A nanobody against an ADP-ribosylation factor from Euplotes crassus

A proline in a helix marks this site on the Euplotes crassus ADP-ribosylation factor, forming a nonpolar patch with a nearby leucine and methionine. The binder is a nanobody, numbered sequentially along its chain, as is the target. All structures and binding outcomes here come from computation, not experiment.

Target sequence: MGVFVSIWDKLFGEEDKNFKILILGLDQAGKTTILEKIQGKMDGEPVPTIGYNHQKVRMRNVSLDAWDLSGQERMRKIWKHYFVDTGGIIFVIDCTDFDRIEIAKDELNYLLAEPELMNIPILILANKQDIPEAMGVSQLRKNLGVVEEEHKRRIKIQESSAIQDEGLDAGFEWLVKILTNEEDDE

Starting nanobody: QVQLVESGGGLVQAGDSLRLSCAASGLTIKNNSMGWFRQAPGREREFVASIYPNGSTLYGTDSVKGRFAISRDNAKNTMYLQMNSLKPEDTAVYYCAATPPKRGYPNKIYWGQGTQVTVSS

The two are predicted to dock like this:
């Protein structure tokens, strides 16, 4: 299987634009693995930067910026500076972490309450589906409480296993189509 | 200049209904993403509902789905929030917001001044 060009490479074709994508979620949700999988799917030279609070990778006109969410109000105010030029969000949920699903819900609700993000697509990755006990997307949707017509609008929930590279391409395809402003979401 | 004016708030009892209106001028609601947000004293702003140019809708929390309905009348350039089975927890100032689809994508937000909804038990 050698000829598939990654959906991510479509962003490189928009040379006059810079795409900033935030990868958000609680610690241990799989953000680093997702960041690595995205890098491996793009035809470019990554320029990594690792800070105390986040990982950032730039590849040509694309910037991936992964942040651990904590639920602290002070840290949320810091993130606000990074929302202004953000084109998309990947929100990663560890579906085996039942004890912190309510914290993840609270962080998602904070993002939804931010008016500057009202037009920004949020791809929710229901991650770690390689583990049999993981909460499936149907139950996750009930727990999150965001249920309305997700297609052609702000939110998509996608089952994934970042470690096994499963489900990621379908979610990324949705996100990239919106970022490239192709007729899918109006 | 863009203006968003909310109306229809007031004091009601639990179980009652209210319909909020957001009349827009200076922009066309059909071409904008439109939303309702609310904020109770001492609490963070909460997303309630949005309606997008293609007519699709999104609702924020379990507590509002099935009870609230967002809609619009493009001929009157007005967005609505129908609130049924109101609870004391719905007490808040309700704001409408609009995000133009172009220029400054998505960093320009227009806000109304808010309308108070108070639900007594």
């Amino acid at each position: 299987m050698g000829v598939f060009v990654s959906i991510w490479d479509k962003l490189f074709g928009e040379e006059d634009k810079n795409f900033k994508i935030l990868i958000l979620g609680l610690d241990q949700a799989g953000k680093t693995t997702i960041l690595e999988k995205i890098q491996g799917k793009m035809d470019g030279e990554p320029v990594p930067t690792i800070g105390y609070n986040h990982q950032k990778v730039r590849m040509r006109n694309v910037s991936l910026d992964a942040w651990d969410l904590s639920g602290q109000e002070r840290m949320r105010k810091i993130w606000k500076h990074y929302f202004v030029d953000t084109g998309g969000i990947i929100f990663v949920i560890d579906c085996t972490d039942f004890d912190r699903i309510e914290i993840a819900k609270d962080e998602l609700n904070y993002l939804l309450a931010e008016p500057e993000l009202m037009n920004i697509p949020i791809l929710i990755l229901a991650n770690k589906q390689d583990i049999p006990e993981a909460m499936g997307v149907s139950q996750l949707r009930k727990n999150l409480g965001v249920v309305e017509e997700e297609h052609k609008r702000r939110i998509k929930i996608q089952e994934s296993s970042a470690i096994q590279d499963e489900g990621l391409d379908a979610g990324f395809e949705w996100l990239v189509k919106i970022l490239t402003n192709e007729e899918d979401d109006e | 200049q863009v203006q968003l004016v909310e109306s229809g708030g007031g004091l009601v009892q639990a179980g009652d209904s209210l319909r909020l209106s957001c009349a827009a001028s200076g922009l066309t609601i059909k071409n904008n993403s439109m939303g309702w947000f609310r904020q109770a004293p001492g609490r963070e702003r909460e997303f309630v509902a949005s309606i997008y140019p293609n007519g699709s809708t999104l609702y924020g929390t379990d507590s509002v789905k099935g009870r609230f309905a967002i809609s619009r009348d493009n001929a009157k350039n007005t967005m609505y929030l129908q609130m049924n089975s109101l609870k004391p927890e719905d007490t808040a100032v309700y704001y409408c917001a609009a995000t133009p689809p172009k220029r400054g994508y998505p960093n320009k937000i227009y806000w109304g001044q808010g309308t108070q909804v108070t639900v007594s038990s």

That proline is the target's Pro115, and the binder's framework residues Phe37, Arg45 and Trp111 gather around it. Binder Phe47 lies against target Leu112, and binder Asp62 forms a salt bridge with target Lys105. Every substitution below is in the binder, and the partners it touches are the target's. Each variant is compared with the template, the best design so far, which changes only when a variant beats it.

The first variant has alanine in place of Thr57 and phenylalanine in place of Leu58 in CDR2, with alanine in place of Pro106 in CDR3. Only Leu58 has steady partners, Arg154 and Ile155. Under these substitutions, predicted affinity goes down. No reliable pose emerges, though an aromatic ring may be too bulky for the leucine's space.

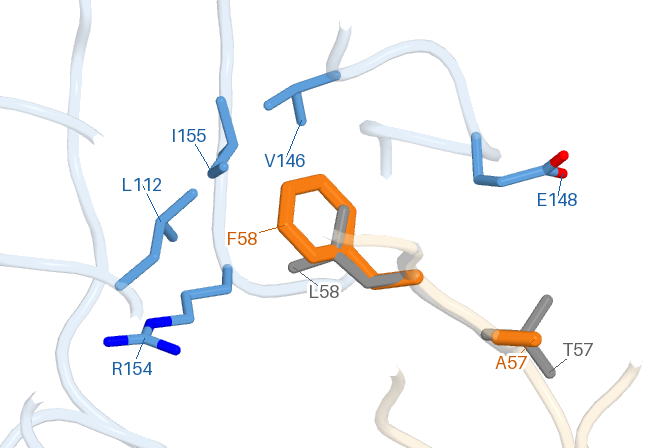
Phenylalanine at 58 and alanine at 57, overlaid on the template's pose near Arg154 and Ile155, with old side chains gray, new ones orange and target residues blue. Dashes in these pictures mark polar contacts in a single prediction; the discussion ignores those that don't recur across predictions.

Next come glutamine in place of Pro53, aspartate in place of Ser56 and serine in place of Asn107. Pro53 grazes Glu186, Asn107 grazes Val84, and Ser56 has no regular partner. This binder is expected to bind less avidly than the template. Its placement is uncertain, and such faint original contacts do not explain the loss.

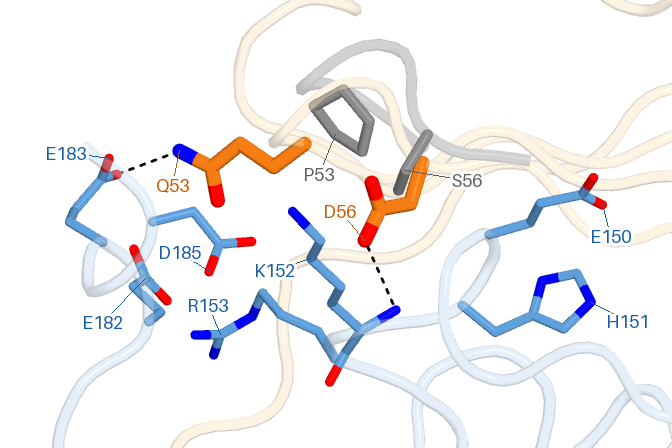
Aspartate at 56 and glutamine at 53, with target Glu150 to Arg153.

Within CDR3, a variant takes leucine in place of Ala97, isoleucine in place of Thr99 and tyrosine in place of Ile109. The old residues respectively brush Met118, rest on Asn119, and lie against Pro115 and Glu116. In the model, it engages the target less strongly than the template, without a dependable pose. Each side chain grows, which may crowd the central patch.

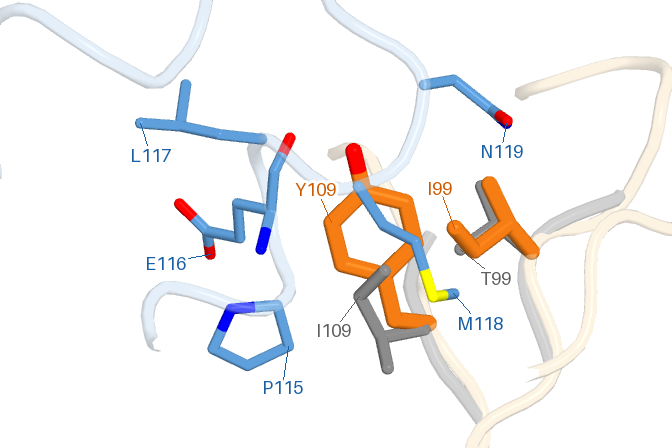
Tyrosine at 109 and isoleucine at 99, overlaid near target Pro115 to Asn119.

Serine in place of Tyr52 is paired with arginine in place of Thr57. The tyrosine hydrogen-bonds to the backbone of Met118, while the threonine makes no lasting contact. Computed affinity falls, and the binder finds no clear position. Serine keeps a hydroxyl but is probably too short to reach the same backbone.

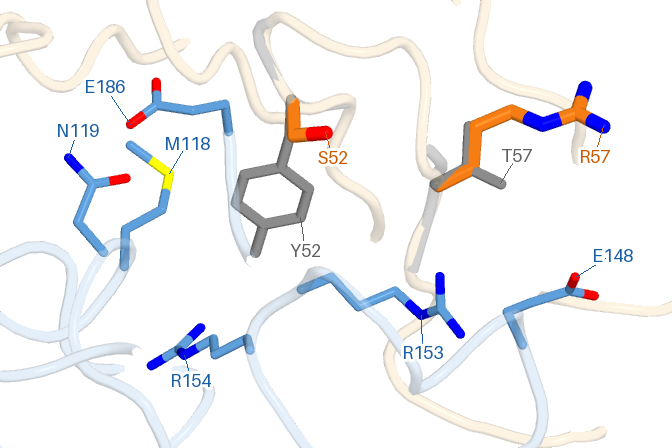
Serine at 52 and arginine at 57, overlaid near Met118 and Arg154.

Another variant carries alanine in place of Ser33 in CDR1, proline in place of Tyr105 and valine in place of Ile109. Ser33 hydrogen-bonds to Asn119, Tyr105 has no steady partner, and Ile109 covers Pro115 and Glu116. This binder is predicted to bind more avidly, and becomes the template. Ala33 rests against Asn119, Val109 keeps the isoleucine's partners, and Pro105 meets Asp85. The unchanged Asn107 gains hydrogen bonds to the backbone of Phe83 and Val84. Proline may steady CDR3 against the target, but the credit belongs to the set.

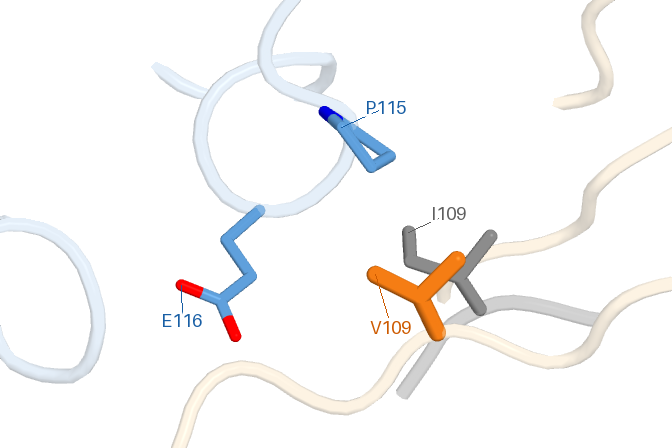
Valine at 109, with Pro115 and Glu116.

On this template, aspartate in place of Ser56 joins leucine in place of Thr99 and alanine in place of Pro100. Ser56 is free of steady contact, Thr99 now leans on Met118, and the backbone of Pro100 hydrogen-bonds to Asn119. The modelled variant engages the target far less strongly, with no trustworthy pose. A larger residue at 99 or a looser backbone at 100 could unsettle this part of CDR3.

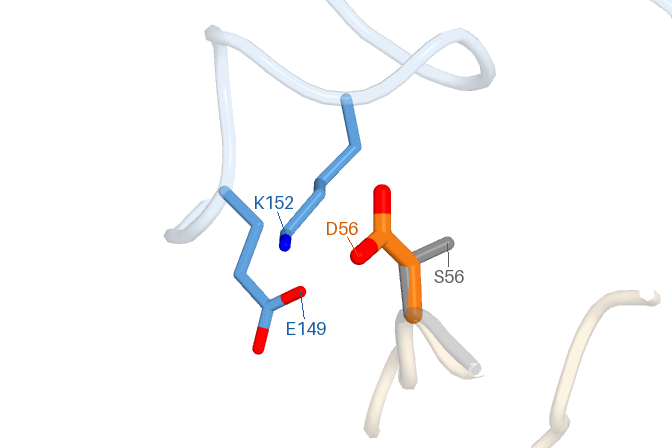
Aspartate at 56, overlaid near Glu149 and Lys152.

The next set is threonine in place of Asn54, leucine in place of Tyr59 and valine in place of Arg103. Only the arginine reaches the target, skimming Asn119, Ile178, Leu179 and Glu182. Predicted affinity holds about steady, so the template stays. None of the new residues makes a lasting contact, which suggests these side chains contribute little in this pose.

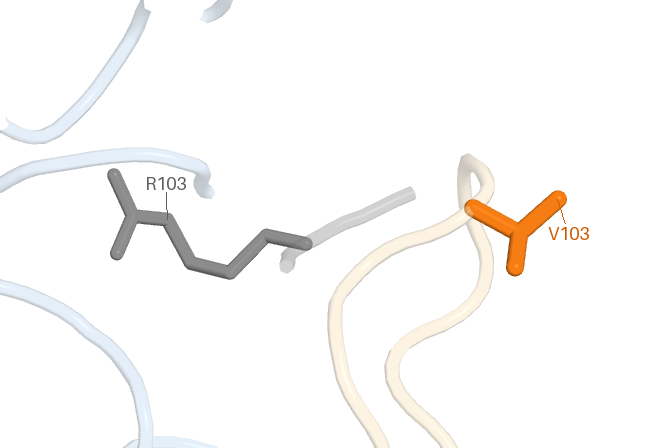
Valine at 103, with the old binder overlaid on the new pose and no target residue close enough to draw.

Glutamate in place of Tyr52 comes with phenylalanine in place of Leu58 and glutamate in place of Lys102. Tyr52 here hydrogen-bonds to Arg154 as well as the Met118 backbone, Leu58 brushes Arg154, and Lys102 has no regular partner. This binder is expected to bind far less avidly, and its pose is unresolved. An acid near Arg154 looks sensible, but may not replace the tyrosine's reach and ring.

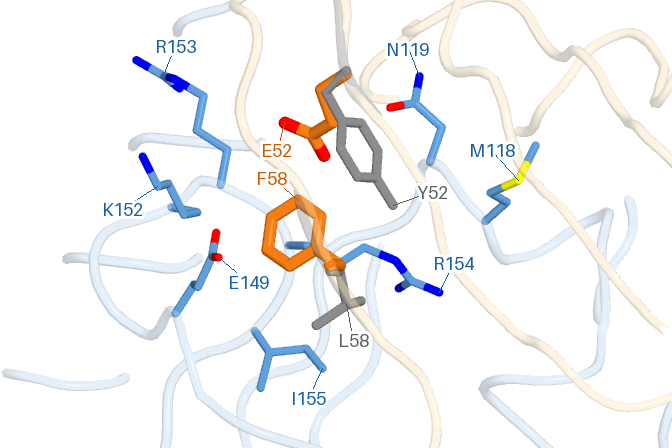
Phenylalanine at 58 and glutamate at 52, overlaid near Met118, Arg154 and Ile155.

A further variant has methionine in place of Ala33, asparagine in place of Thr57 and tryptophan in place of Leu58. Ala33 sits against Asn119, Thr57 lacks a partner, and Leu58 lightly touches Arg154. In the prediction it engages the target far less strongly, with no settled placement. Added bulk at 33 or 58 is a plausible cause.

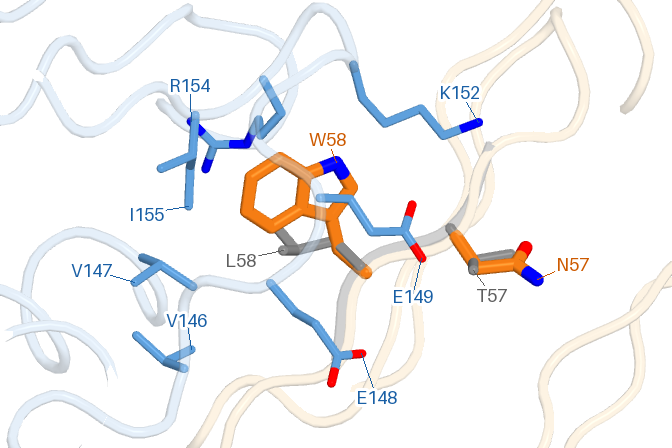
Tryptophan at 58 and asparagine at 57, overlaid near Arg154 and Ile155.

Lysine in place of Tyr52 is combined with tryptophan in place of Pro53 and glycine in place of Ala98. Beside the tyrosine's bonds to Met118 and Arg154, Ala98 just reaches Met118 and Pro53 touches nothing steadily. Computed affinity drops sharply, and no convincing complex forms. Lysine gives up the ring and may be repelled by Arg154.

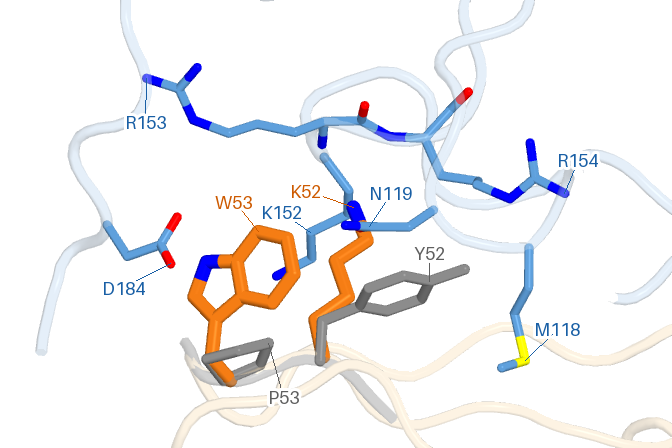
Lysine at 52 and tryptophan at 53, overlaid near Met118, Arg153 and Arg154.

Then come tyrosine in place of Ala33, arginine in place of Tyr52 and valine in place of Pro105. The old residues contact, respectively, Asn119, Met118 with Arg154, and Asp85. The binder is predicted to bind far less avidly and cannot be placed reliably. Several established contacts are disturbed together, so the cause cannot be narrowed down.

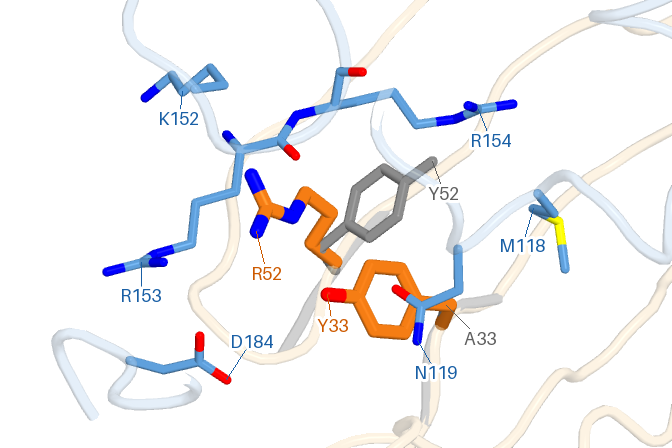
Arginine at 52 and tyrosine at 33, overlaid near Met118, Asn119 and Arg154.

Tyrosine in place of Gly35 accompanies proline in place of Tyr52 and leucine in place of Asn107. Gly35 grazes Met118, and Tyr52 bonds to Met118 and Arg154. Asn107 hydrogen-bonds to the backbone of Phe83, Val84, Thr86 and Glu116. The modelled variant engages the target far less strongly, leaving its pose in doubt. Losing Tyr52 or forcing a ring in beside Met118 could suffice, so little is learned about 107.

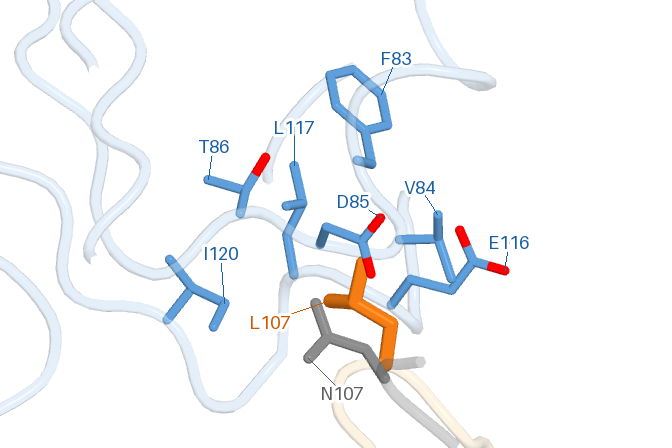
Leucine at 107, overlaid near Phe83 to Thr86 and Glu116.

The following variant uses alanine in place of Asn54, isoleucine in place of Ser56 and glutamine in place of Arg103. Of these, only Arg103 touches the target, lightly, around Asn119 and Leu179. Predicted affinity goes down steeply, with no reliable pose. The contacts do not explain this, although the earlier tolerance of changes at 54 and 103 casts suspicion on 56.

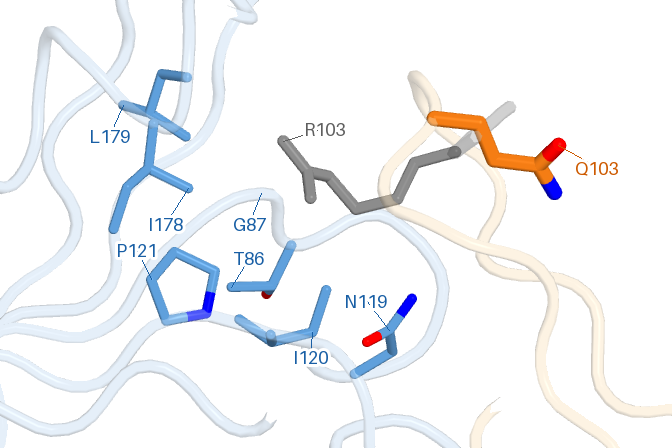
Glutamine at 103, with Asn119, Ile178 and Leu179.

Glutamate in place of Ser56 is tried with histidine in place of Thr57 and valine in place of Pro106. Pro106 brushes Val84 and Asp85, while the others have no steady partners. This binder is expected to bind far less avidly, and its position is unclear. Acidic, basic or not, the target's nearby loop may leave little room at 56, but loop shape at 57 or 106 could matter equally.

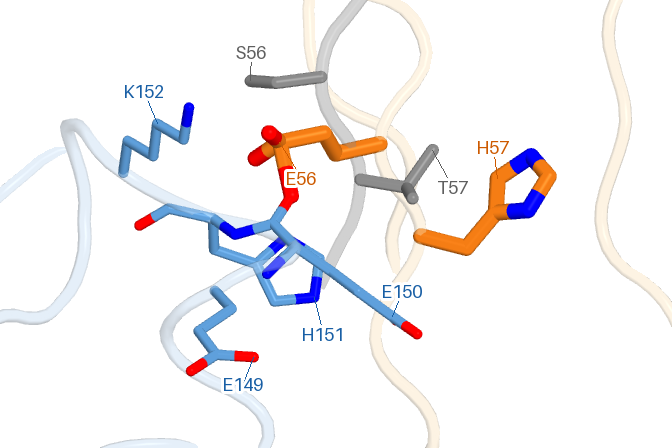
Glutamate at 56 and histidine at 57, with target Glu149 to Lys152.

Phenylalanine in place of Ile29, in CDR1, is paired with leucine in place of Tyr59. Neither old residue contacts the target steadily. In the model, the variant engages the target more strongly, and it becomes the template. The new residues make no steady contact either, so any benefit is presumably indirect, perhaps through loop support. Leu59 also appears in the earlier neutral set, which hints at Phe29 without isolating it.

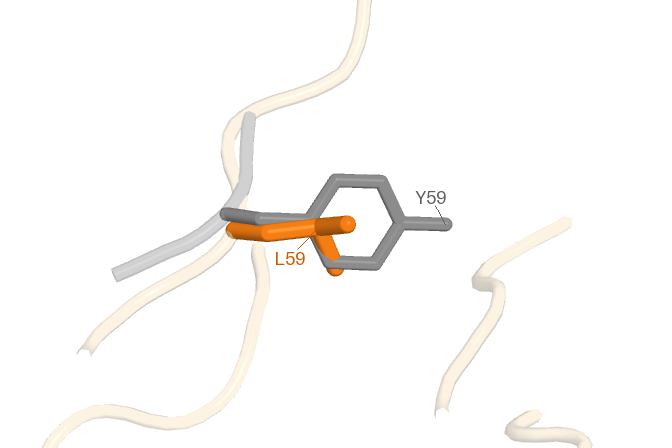
Leucine at 59, with no target residue close enough to draw.

This template receives tyrosine in place of Asn32, aspartate in place of Pro101 and glycine in place of Asn107. Asn32 and Pro101 have no regular partners, whereas Asn107 bonds to the backbone of Phe83, Val84 and Thr86 and lies against Glu116 and Ile120. Computed affinity goes up greatly, and all the substitutions are kept. The pose shifts: Asp101 forms a salt bridge with Arg153, Gly107 only skims Asn119, and Tyr32 has no steady partner. Binder Arg45 gains a salt bridge with Glu114 and a hydrogen bond to the backbone of Ala113, which Phe37 now touches instead of Phe47. Ala33 leaves Asn119, and Tyr52 loses its hydrogen bond to Arg154. Glycine's flexibility and the new charge pair may together allow a better seating, though no substitution is tested alone.

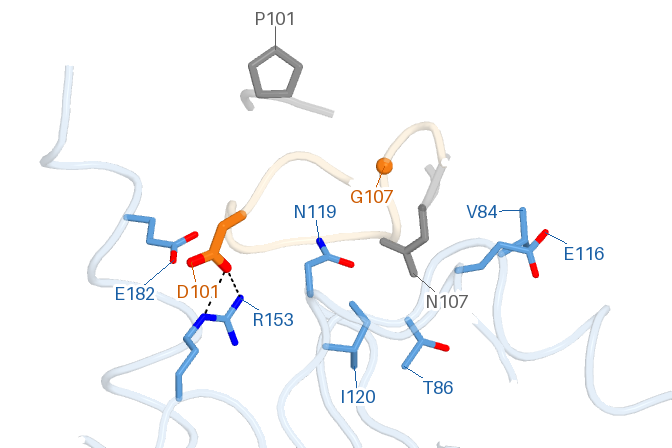
Glycine at 107 and aspartate at 101, with Val84, Asn119 and Arg153.

This variant is the best overall, predicted to bind far more strongly than the start, with a confidently modelled interface. It carries Phe29, Tyr32, Ala33, Leu59, Asp101, Pro105, Gly107 and Val109.

Final nanobody: QVQLVESGGGLVQAGDSLRLSCAASGLTFKNYAMGWFRQAPGREREFVASIYPNGSTLLGTDSVKGRFAISRDNAKNTMYLQMNSLKPEDTAVYYCAATPDKRGPPGKVYWGQGTQVTVSS

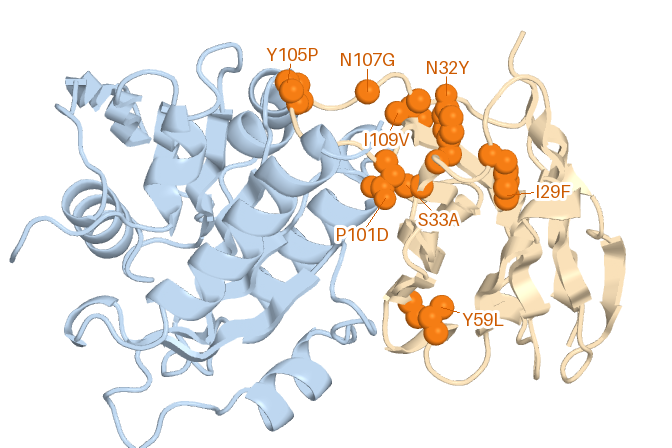
The final complex, with the target pale blue, the binder pale orange and side chains that differ from the start as orange spheres.

The predictions favor a binder that covers the target's Leu112, Pro115 and Met118 with nonpolar side chains: framework Phe37, Phe47 and Trp111, helped by a compact Val109. They favor tyrosine at 52, bonded to the Met118 backbone and lying against Arg153 and Arg154. Around this core, the final model pairs opposite charges: binder Arg45 with Glu114, Asp62 with Lys105, Asp101 with Arg153, and Arg103, dispensable in an earlier pose, with Glu14 and Glu183. In CDR3 it places prolines at 105 and 106 against target Asp85, followed by glycine at 107.

The predictions disfavor variants that replace Tyr52, Ser56 or Thr57, put an aromatic residue at 58, or enlarge Ala33 or Thr99. Those changes always come with others, so they are cautions rather than individual verdicts.